# Reshaping a nanobody against ribonuclease VapC

The nanobody covers the C-terminal tail of ribonuclease VapC from Actinomycetes, along with the N-terminus and parts of neighbouring strands. The tail offers exposed backbone, several hydrophobic side chains and an acidic tip.

Target sequence: MKVSAPRVYFDTSVFVAIMLGPEAADHEAALTAVSAAQQGHTTGVASALVVAEVVGAPALRAPQGVPQAEALRRVQKAIEYFQRADLLYVEAGRQEGVRAAEIARDFNMKGADALHVALAEAARCATLFSLDNDHLKIGESIPGLHIQRPSGHAQVGIDLGDE

Starting nanobody: EVQLQASGGGFVQPGGSLRLSCAASGATSSNKASGWFRQAPGKEREFVSAIRNVDGSKHYYADSVKGRFTISRDNSKNTVYLQMNSLRAEDTATYYCAWFPGRVLYDSDIYWGQGTQVTVSS

The predicted pose of the binder on its target:
Amino acid sequence: MKVSAPRVYFDTSVFVAIMLGPEAADHEAALTAVSAAQQGHTTGVASALVVAEVVGAPALRAPQGVPQAEALRRVQKAIEYFQRADLLYVEAGRQEGVRAAEIARDFNMKGADALHVALAEAARCATLFSLDNDHLKIGESIPGLHIQRPSGHAQVGIDLGDE
Amino acid sequence: EVQLQASGGGFVQPGGSLRLSCAASGATSSNKASGWFRQAPGKEREFVSAIRNVDGSKHYYADSVKGRFTISRDNSKNTVYLQMNSLRAEDTATYYCAWFPGRVLYDSDIYWGQGTQVTVSS
């Protein structure tokens, strides 16, 4: 049998940290995790919501102390990145929305945050990488899904599937 | 604490065969798979083969070794074997046995044995 790469869902906060540049906290750890997917150690998963949220993030679109021209360059780079990124995109339907509502209720988080969790679960991801404390408080409480901060360590990426 | 003892490396000519062994001791029941990784100088450590610890019915191979290498397990001795046939120069590496859960993200999720050198040269 062939071994596969584990699926990893990237939350919006991971891409925002990358797009803000090396001065941002967690930039290097976030970049390491996304680069591992590009190298094939993991299968990177995202949703169309992540793309929209990254571009719409105030930290990227309207950052304090950054000239408007530089903010626009960062936004344009983000758009170009997602046009070319080798990511597995997952769709949100009614079933994922209902599951997100249960997660938002059970873990006391905003609906959009819970939708990312529901999508990661539906895509059978091993991990959801996030910098959002509302995600991180879940930890390993959802069976089969480890919600965690990217660590910056090199990734091995082995998934033997179900027993 | 799991301890892994690997053996069976050596020098061999291209087309030759070697058999690696890895015996585990200590508490071993929580990890679902055992297998082999290898690392050539200047390269990343790469997956070679794995077998499920419980029933041994599922065998996994990297594309580069499929059809030439065979993984097996003796549950009574808590030992995993790698039969390496039709060896090539590109199989030259330090081979590490490993025990791990069925899904691994980080190197620290793996119990590593000491490396054993395999050298395939004319």

All structures and outcomes here are computed predictions, untested by experiment. Residues are numbered sequentially along each chain, not by an antibody scheme. Those marked "target" belong to VapC, and all others to the nanobody. Each mutant is made from and compared with the incumbent, the best design so far.

## Arg52Lys/Arg103Ser/Tyr106Asn

What follows from replacing two arginines and a tyrosine?

Prediction: The mutant is expected to bind far more weakly. In the incumbent, Arg52 in CDR2 hydrogen-bonds to the tail's backbone, while in CDR3 Arg103 forms a salt bridge with target Asp159 and Tyr106 lies against target His153 and Gln155. The mutant cannot be placed reliably, and no single mutation can be blamed.

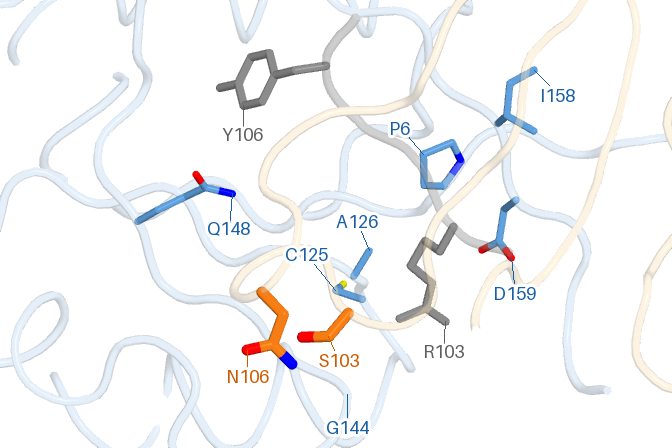
Arg103Ser/Tyr106Asn overlaid on the incumbent's pose near target Ala126 and Asp159, with old side chains gray, new ones orange and target residues blue. The close-ups each come from a single predicted structure, whose polar contacts are dashed; the text counts only contacts that most of the models share.

## Phe100Asn/Val104Tyr/Tyr106His

How does redistributing CDR3's aromatic rings affect binding?

Prediction: Modelled binding is much weaker, and the complex is uncertain. Previously Phe100 touched target Leu160, and Val104 paired backbones with target Ile158. Lost hydrophobic contact, added bulk or the change at 106 could each contribute.

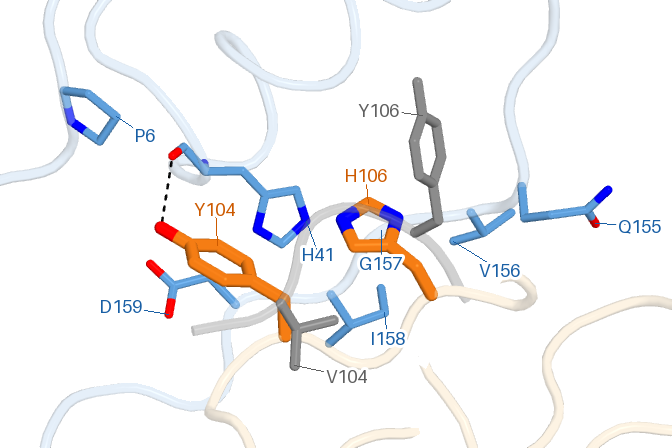
Val104Tyr/Tyr106His with target Gln155, Val156 and Ile158.

## Ala50Phe/Gly102Ser/Arg103His

What if two small residues grow and Arg103 becomes histidine?

Prediction: Computed affinity falls sharply. Ala50 grazed target Leu160, and Gly102 shared a backbone hydrogen bond with it. Phenylalanine might crowd that leucine, and mostly neutral histidine would replace a salt-bridging charge poorly, but there is no dependable structure to check.

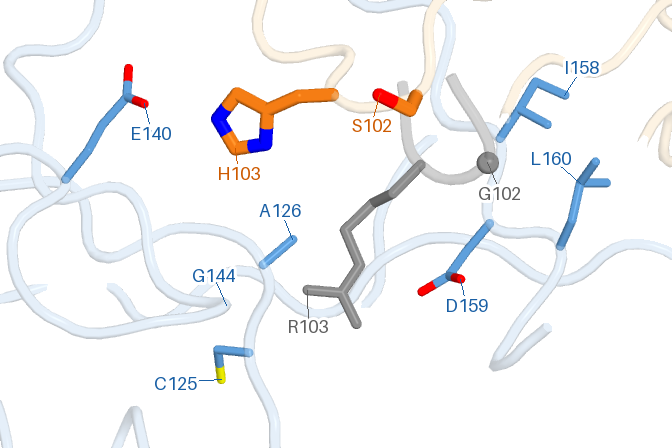
Gly102Ser/Arg103His overlaid on the incumbent's pose near target Asp159 and Leu160.

## Gly102Asn/Arg103Gly/Val104Asn

How does CDR3 respond to three consecutive substitutions?

Prediction: Far weaker binding is expected, with no clear docking position. The original stretch bonds to the backbone of target Ile158 and Leu160. Although such bonds need no particular side chain, moving the glycine may reshape the loop, and Arg103's charge is also gone.

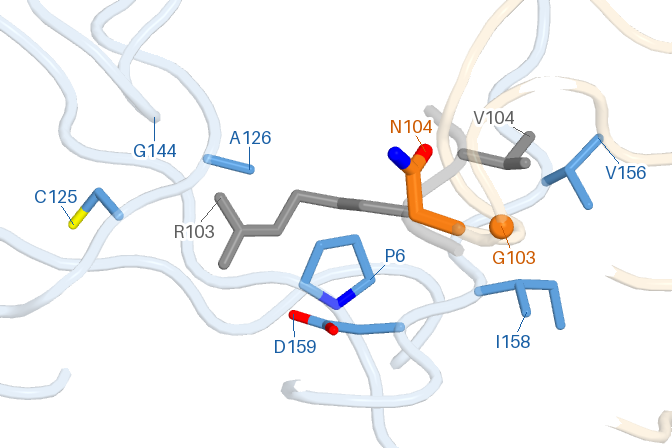
Arg103Gly/Val104Asn overlaid on the incumbent's pose beside target Ile158 and Asp159.

## Tyr106Arg

What does exchanging this ring for a positive charge do?

Prediction: This mutation alone is predicted to make the nanobody bind much more weakly. Tyr106 hydrogen-bonded to target Ser151 and rested against target His153 and Gln155, whereas the mutant finds no convincing fit. This patch probably prefers a rigid, hydroxyl-bearing ring to a flexible cation.

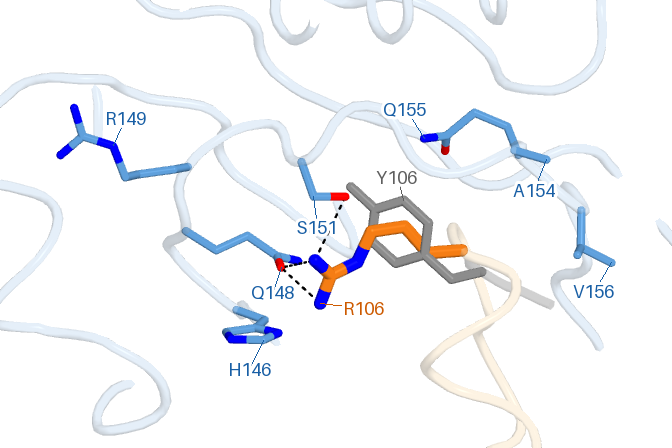
Tyr106Arg with target Ser151 and Gln155.

## Asp107Tyr

What happens when the adjacent aspartate becomes aromatic?

Prediction: Modelled binding is essentially unchanged, so the incumbent stays. Tyrosine leans on target Ala154 and Val156, which aspartate only brushed, while Lys58 loses a hydrogen bond to the backbone of target Asp162. The two effects may cancel.

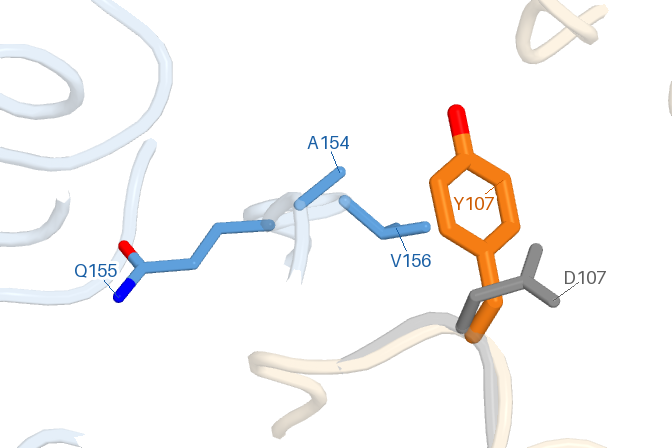
Asp107Tyr beside target Ala154 and Val156.

## Lys32Asn/Arg103Asn/Leu105Tyr

What comes of removing two positive charges and enlarging a leucine?

Prediction: The computed loss of affinity is large. Lys32 in CDR1 touched target Glu163, Arg103 paired with target Asp159, and Leu105 met target Phe129 and Gln155. Less attraction to the acidic tail and crowding at 105 are both plausible, but the new contacts are unresolved.

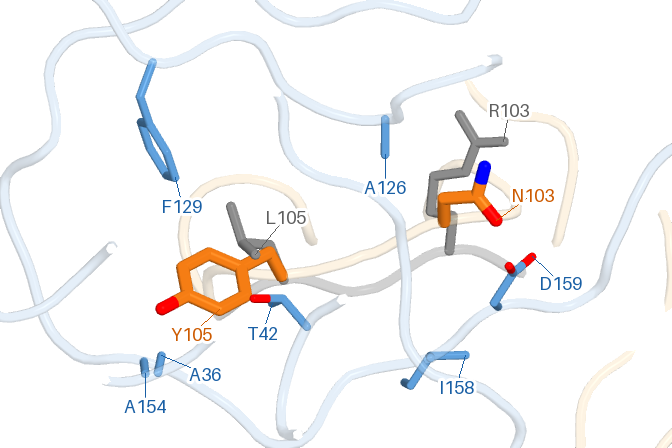
Arg103Asn/Leu105Tyr with target Ala126, Phe129 and Asp159.

## Phe100Met/Arg103Lys/Asp107Glu

How do three substitutions that preserve charge or hydrophobicity fare?

Prediction: The mutant is predicted to bind more tightly and becomes the incumbent. Lys103 keeps arginine's contacts with target Ala126 and Asp159, loses its backbone bond to target Gly144, and adds a salt bridge to target Asp162. Glu107 meets target Val156 more fully. Met100 only skims target Leu160, but Ala50 now settles against that leucine. Better charge pairing may help, though no mutation is isolated.

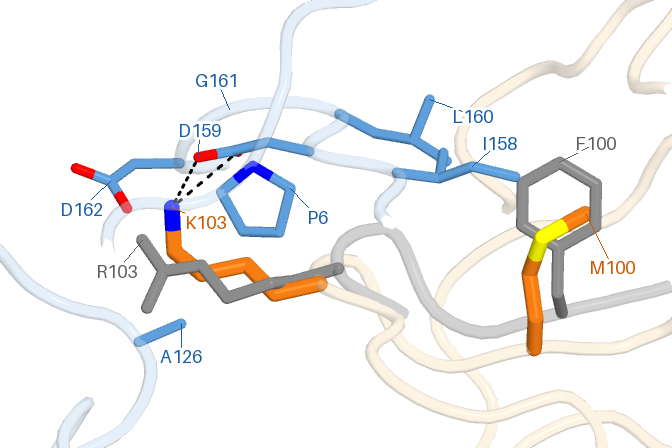
Phe100Met/Arg103Lys with target Asp159, Leu160 and Asp162.

## Arg52Asn/Lys103Arg/Leu105Arg

What if arginine leaves 52 and appears at 103 and 105?

Prediction: Expected binding weakens greatly, leaving no trustworthy complex. Arg52 held the tail's backbone and paired with target Glu163, while Leu105 lay against target Thr127 and Phe129, an awkward setting for a charge. Since the starting design accommodated Arg103, the other two mutations are likelier causes.

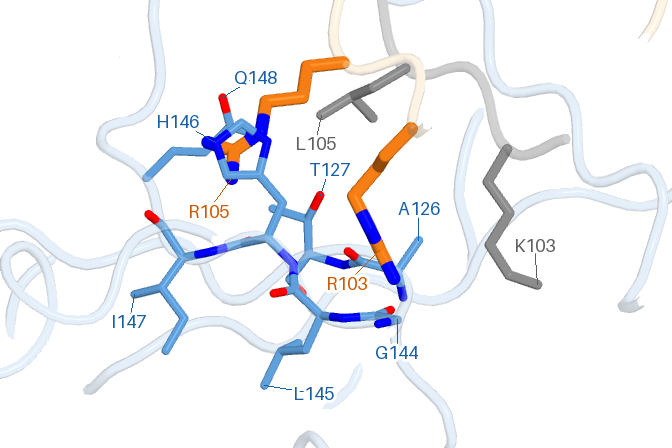
Lys103Arg/Leu105Arg overlaid on the incumbent's pose near target Ala126 and Thr127.

## Pro101Ser

Does swapping CDR3's proline for serine matter?

Prediction: The mutant is modelled to bind far more weakly, and its placement is uncertain. Pro101 hardly reached target Leu160, so contacts do not explain this. Proline's rigid backbone may hold the loop in shape.

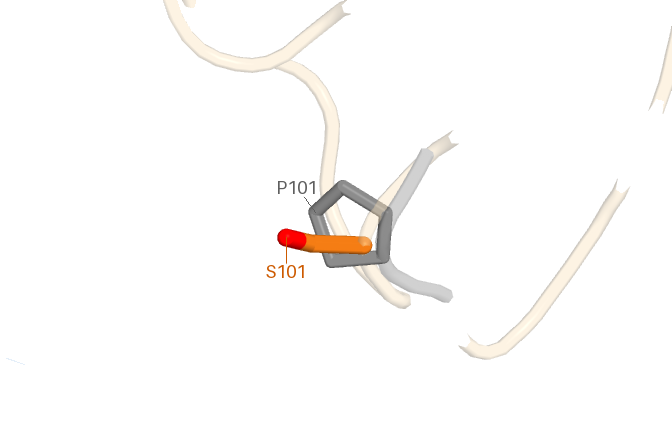
Pro101Ser overlaid on the incumbent's pose, with no target residue near enough to draw.

## Glu107Tyr

What does tyrosine do at 107 in this background?

Prediction: Computed affinity holds level, and Glu107 stays. Either side chain contacts target Val156. Val104 gains contact there too, but the salt bridge from Asp63 to target Lys2 disappears. Position 107 appears not to need a charge.

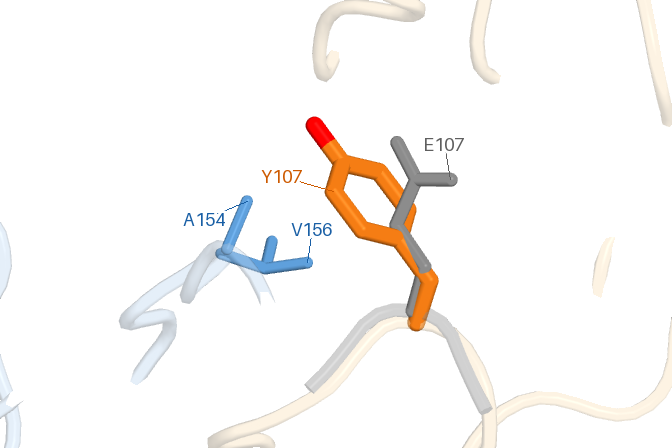
Glu107Tyr beside target Ala154 and Val156.

## Ala33Ile

What is the effect of a larger hydrophobic residue in CDR1?

Prediction: Much weaker binding is predicted. Isoleucine presses against target Leu160, which alanine scarcely reached, but Ala50 and Arg52 lose their packing with it. The extra bulk seems to displace existing partners around that leucine.

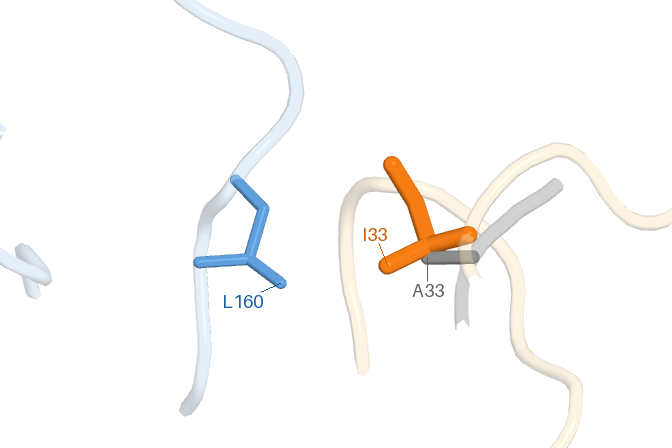
Ala33Ile next to target Leu160.

## Leu105Ile

Does moving a side chain's branch point make a difference?

Prediction: This mutant is expected to bind more tightly and takes over as incumbent. Residue 105 keeps its backbone bond to target Val156 and its contact with target Gln155, but trades target Thr127 and Phe129 for target Pro6. Val104 gains a backbone bond to target Gly157, although Tyr106 loses its bond to target Ser151. Beta-branched residues favor extended backbones, which may improve pairing with the tail.

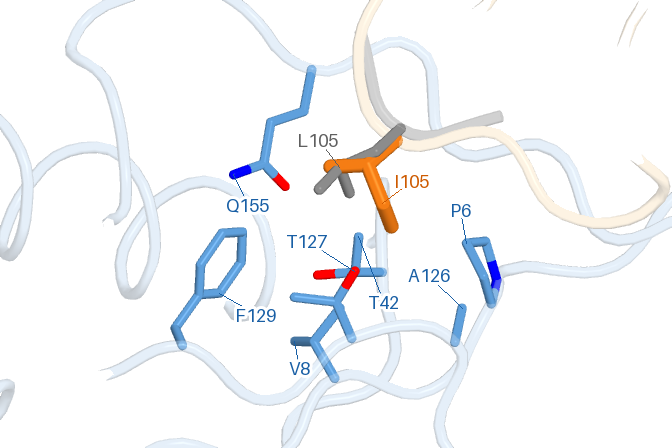
Leu105Ile among target Pro6, Thr127, Phe129 and Gln155.

## Ser30Ala

What follows from removing a hydroxyl in CDR1?

Prediction: Modelled binding stays about the same, and the mutation is not kept. Neither residue makes lasting contact with the target.

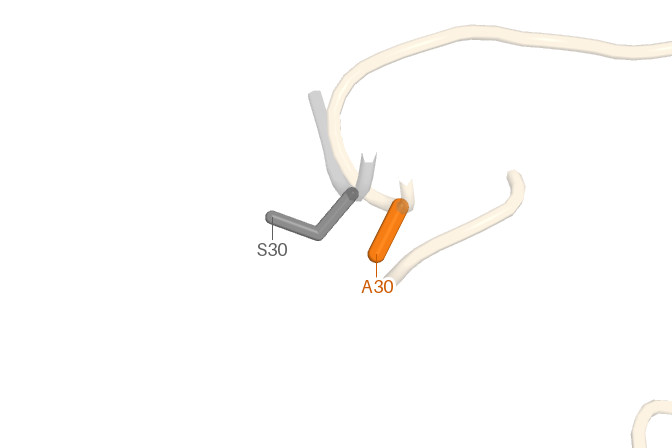
Ser30Ala, with no target residue close enough to show.

## Gly102Leu

What happens when CDR3's glycine becomes leucine?

Prediction: Tighter binding is computed, making this the incumbent. Leu102 retains the backbone bond to target Leu160 and adds contact with target Glu163. Arg52 releases that glutamate and shifts a backbone bond from target Gly161 to target Asp162, while Lys103 regains its salt bridge to target Asp159. Leucine may give the tail's tip a surface to rest on.

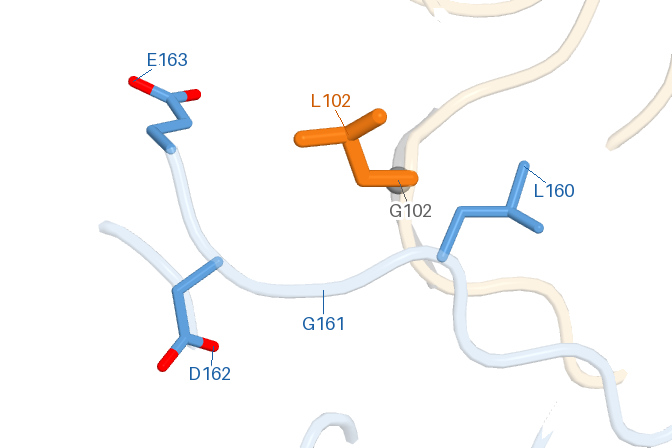
Gly102Leu beside target Leu160 and Glu163.

## His59Leu

How does leucine compare with histidine in CDR2?

Prediction: The two are expected to bind about equally, so His59 remains. Both make the same backbone hydrogen bond with target Met1, which probably makes the side chain secondary.

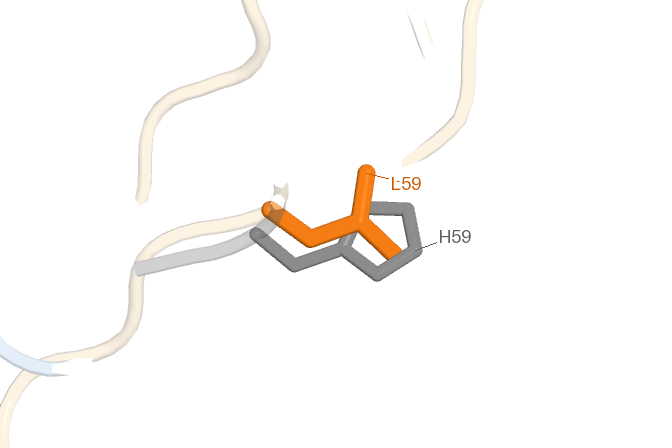
His59Leu, with no target residue within drawing distance.

## Arg52Ser/Leu102Val/Tyr106Lys

What results from shortening two side chains and putting lysine at 106?

Prediction: Predicted affinity drops steeply, and no reliable arrangement emerges. Arg52 bonded to the backbone of target Leu160 and Asp162, Leu102 touched target Glu163, and Tyr106 nestled among target Phe129, Ser151, His153 and Gln155. The result echoes Tyr106Arg, though all three mutations may contribute.

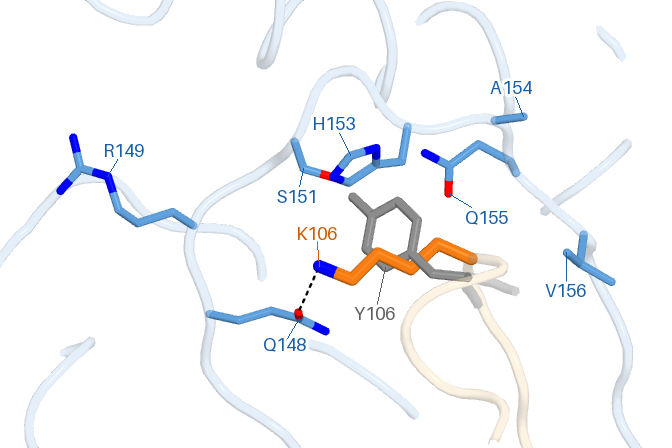
Tyr106Lys with target Ser151, His153 and Gln155.

## What VapC wants from a binder

The best design is Phe100Met/Gly102Leu/Arg103Lys/Leu105Ile/Asp107Glu. Its interface is modelled with confidence, and it is predicted to bind far more tightly than the starting nanobody.

Final sequence: EVQLQASGGGFVQPGGSLRLSCAASGATSSNKASGWFRQAPGKEREFVSAIRNVDGSKHYYADSVKGRFTISRDNSKNTVYLQMNSLRAEDTATYYCAWMPLKVIYESDIYWGQGTQVTVSS

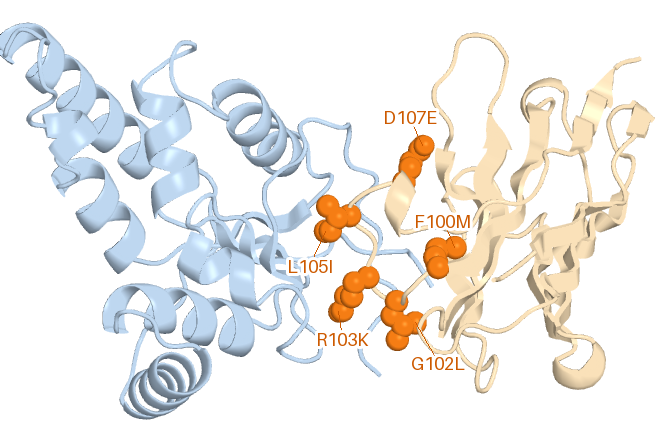
The final complex, with the target pale blue, the nanobody pale orange and mutated side chains as orange spheres.

The predictions favor a CDR3 that pairs backbones with the target's tail, from Val156 to Leu160, through nanobody positions 102, 104 and 105. The preferred side chains are proline at 101, leucine at 102, a positive charge at 103 facing target Asp159 and Asp162, beta-branched residues at 104 and 105, and tyrosine at 106.

Around this loop, Arg52 holds the tail's backbone, Phe37 and Phe47 cover target Ile158, and Ala50 and Tyr60 flank target Leu160. Residues 58 to 61 and Asp63 engage the target's N-terminus. These roles, like those of 103 and 104, are not isolated by single mutations.

Positions 30, 59 and 107 tolerate the substitutions tried. The predictions argue against bulk at 33, serine at 101, a flexible cation at 106, and changing the chemical character of several tail-binding residues at once.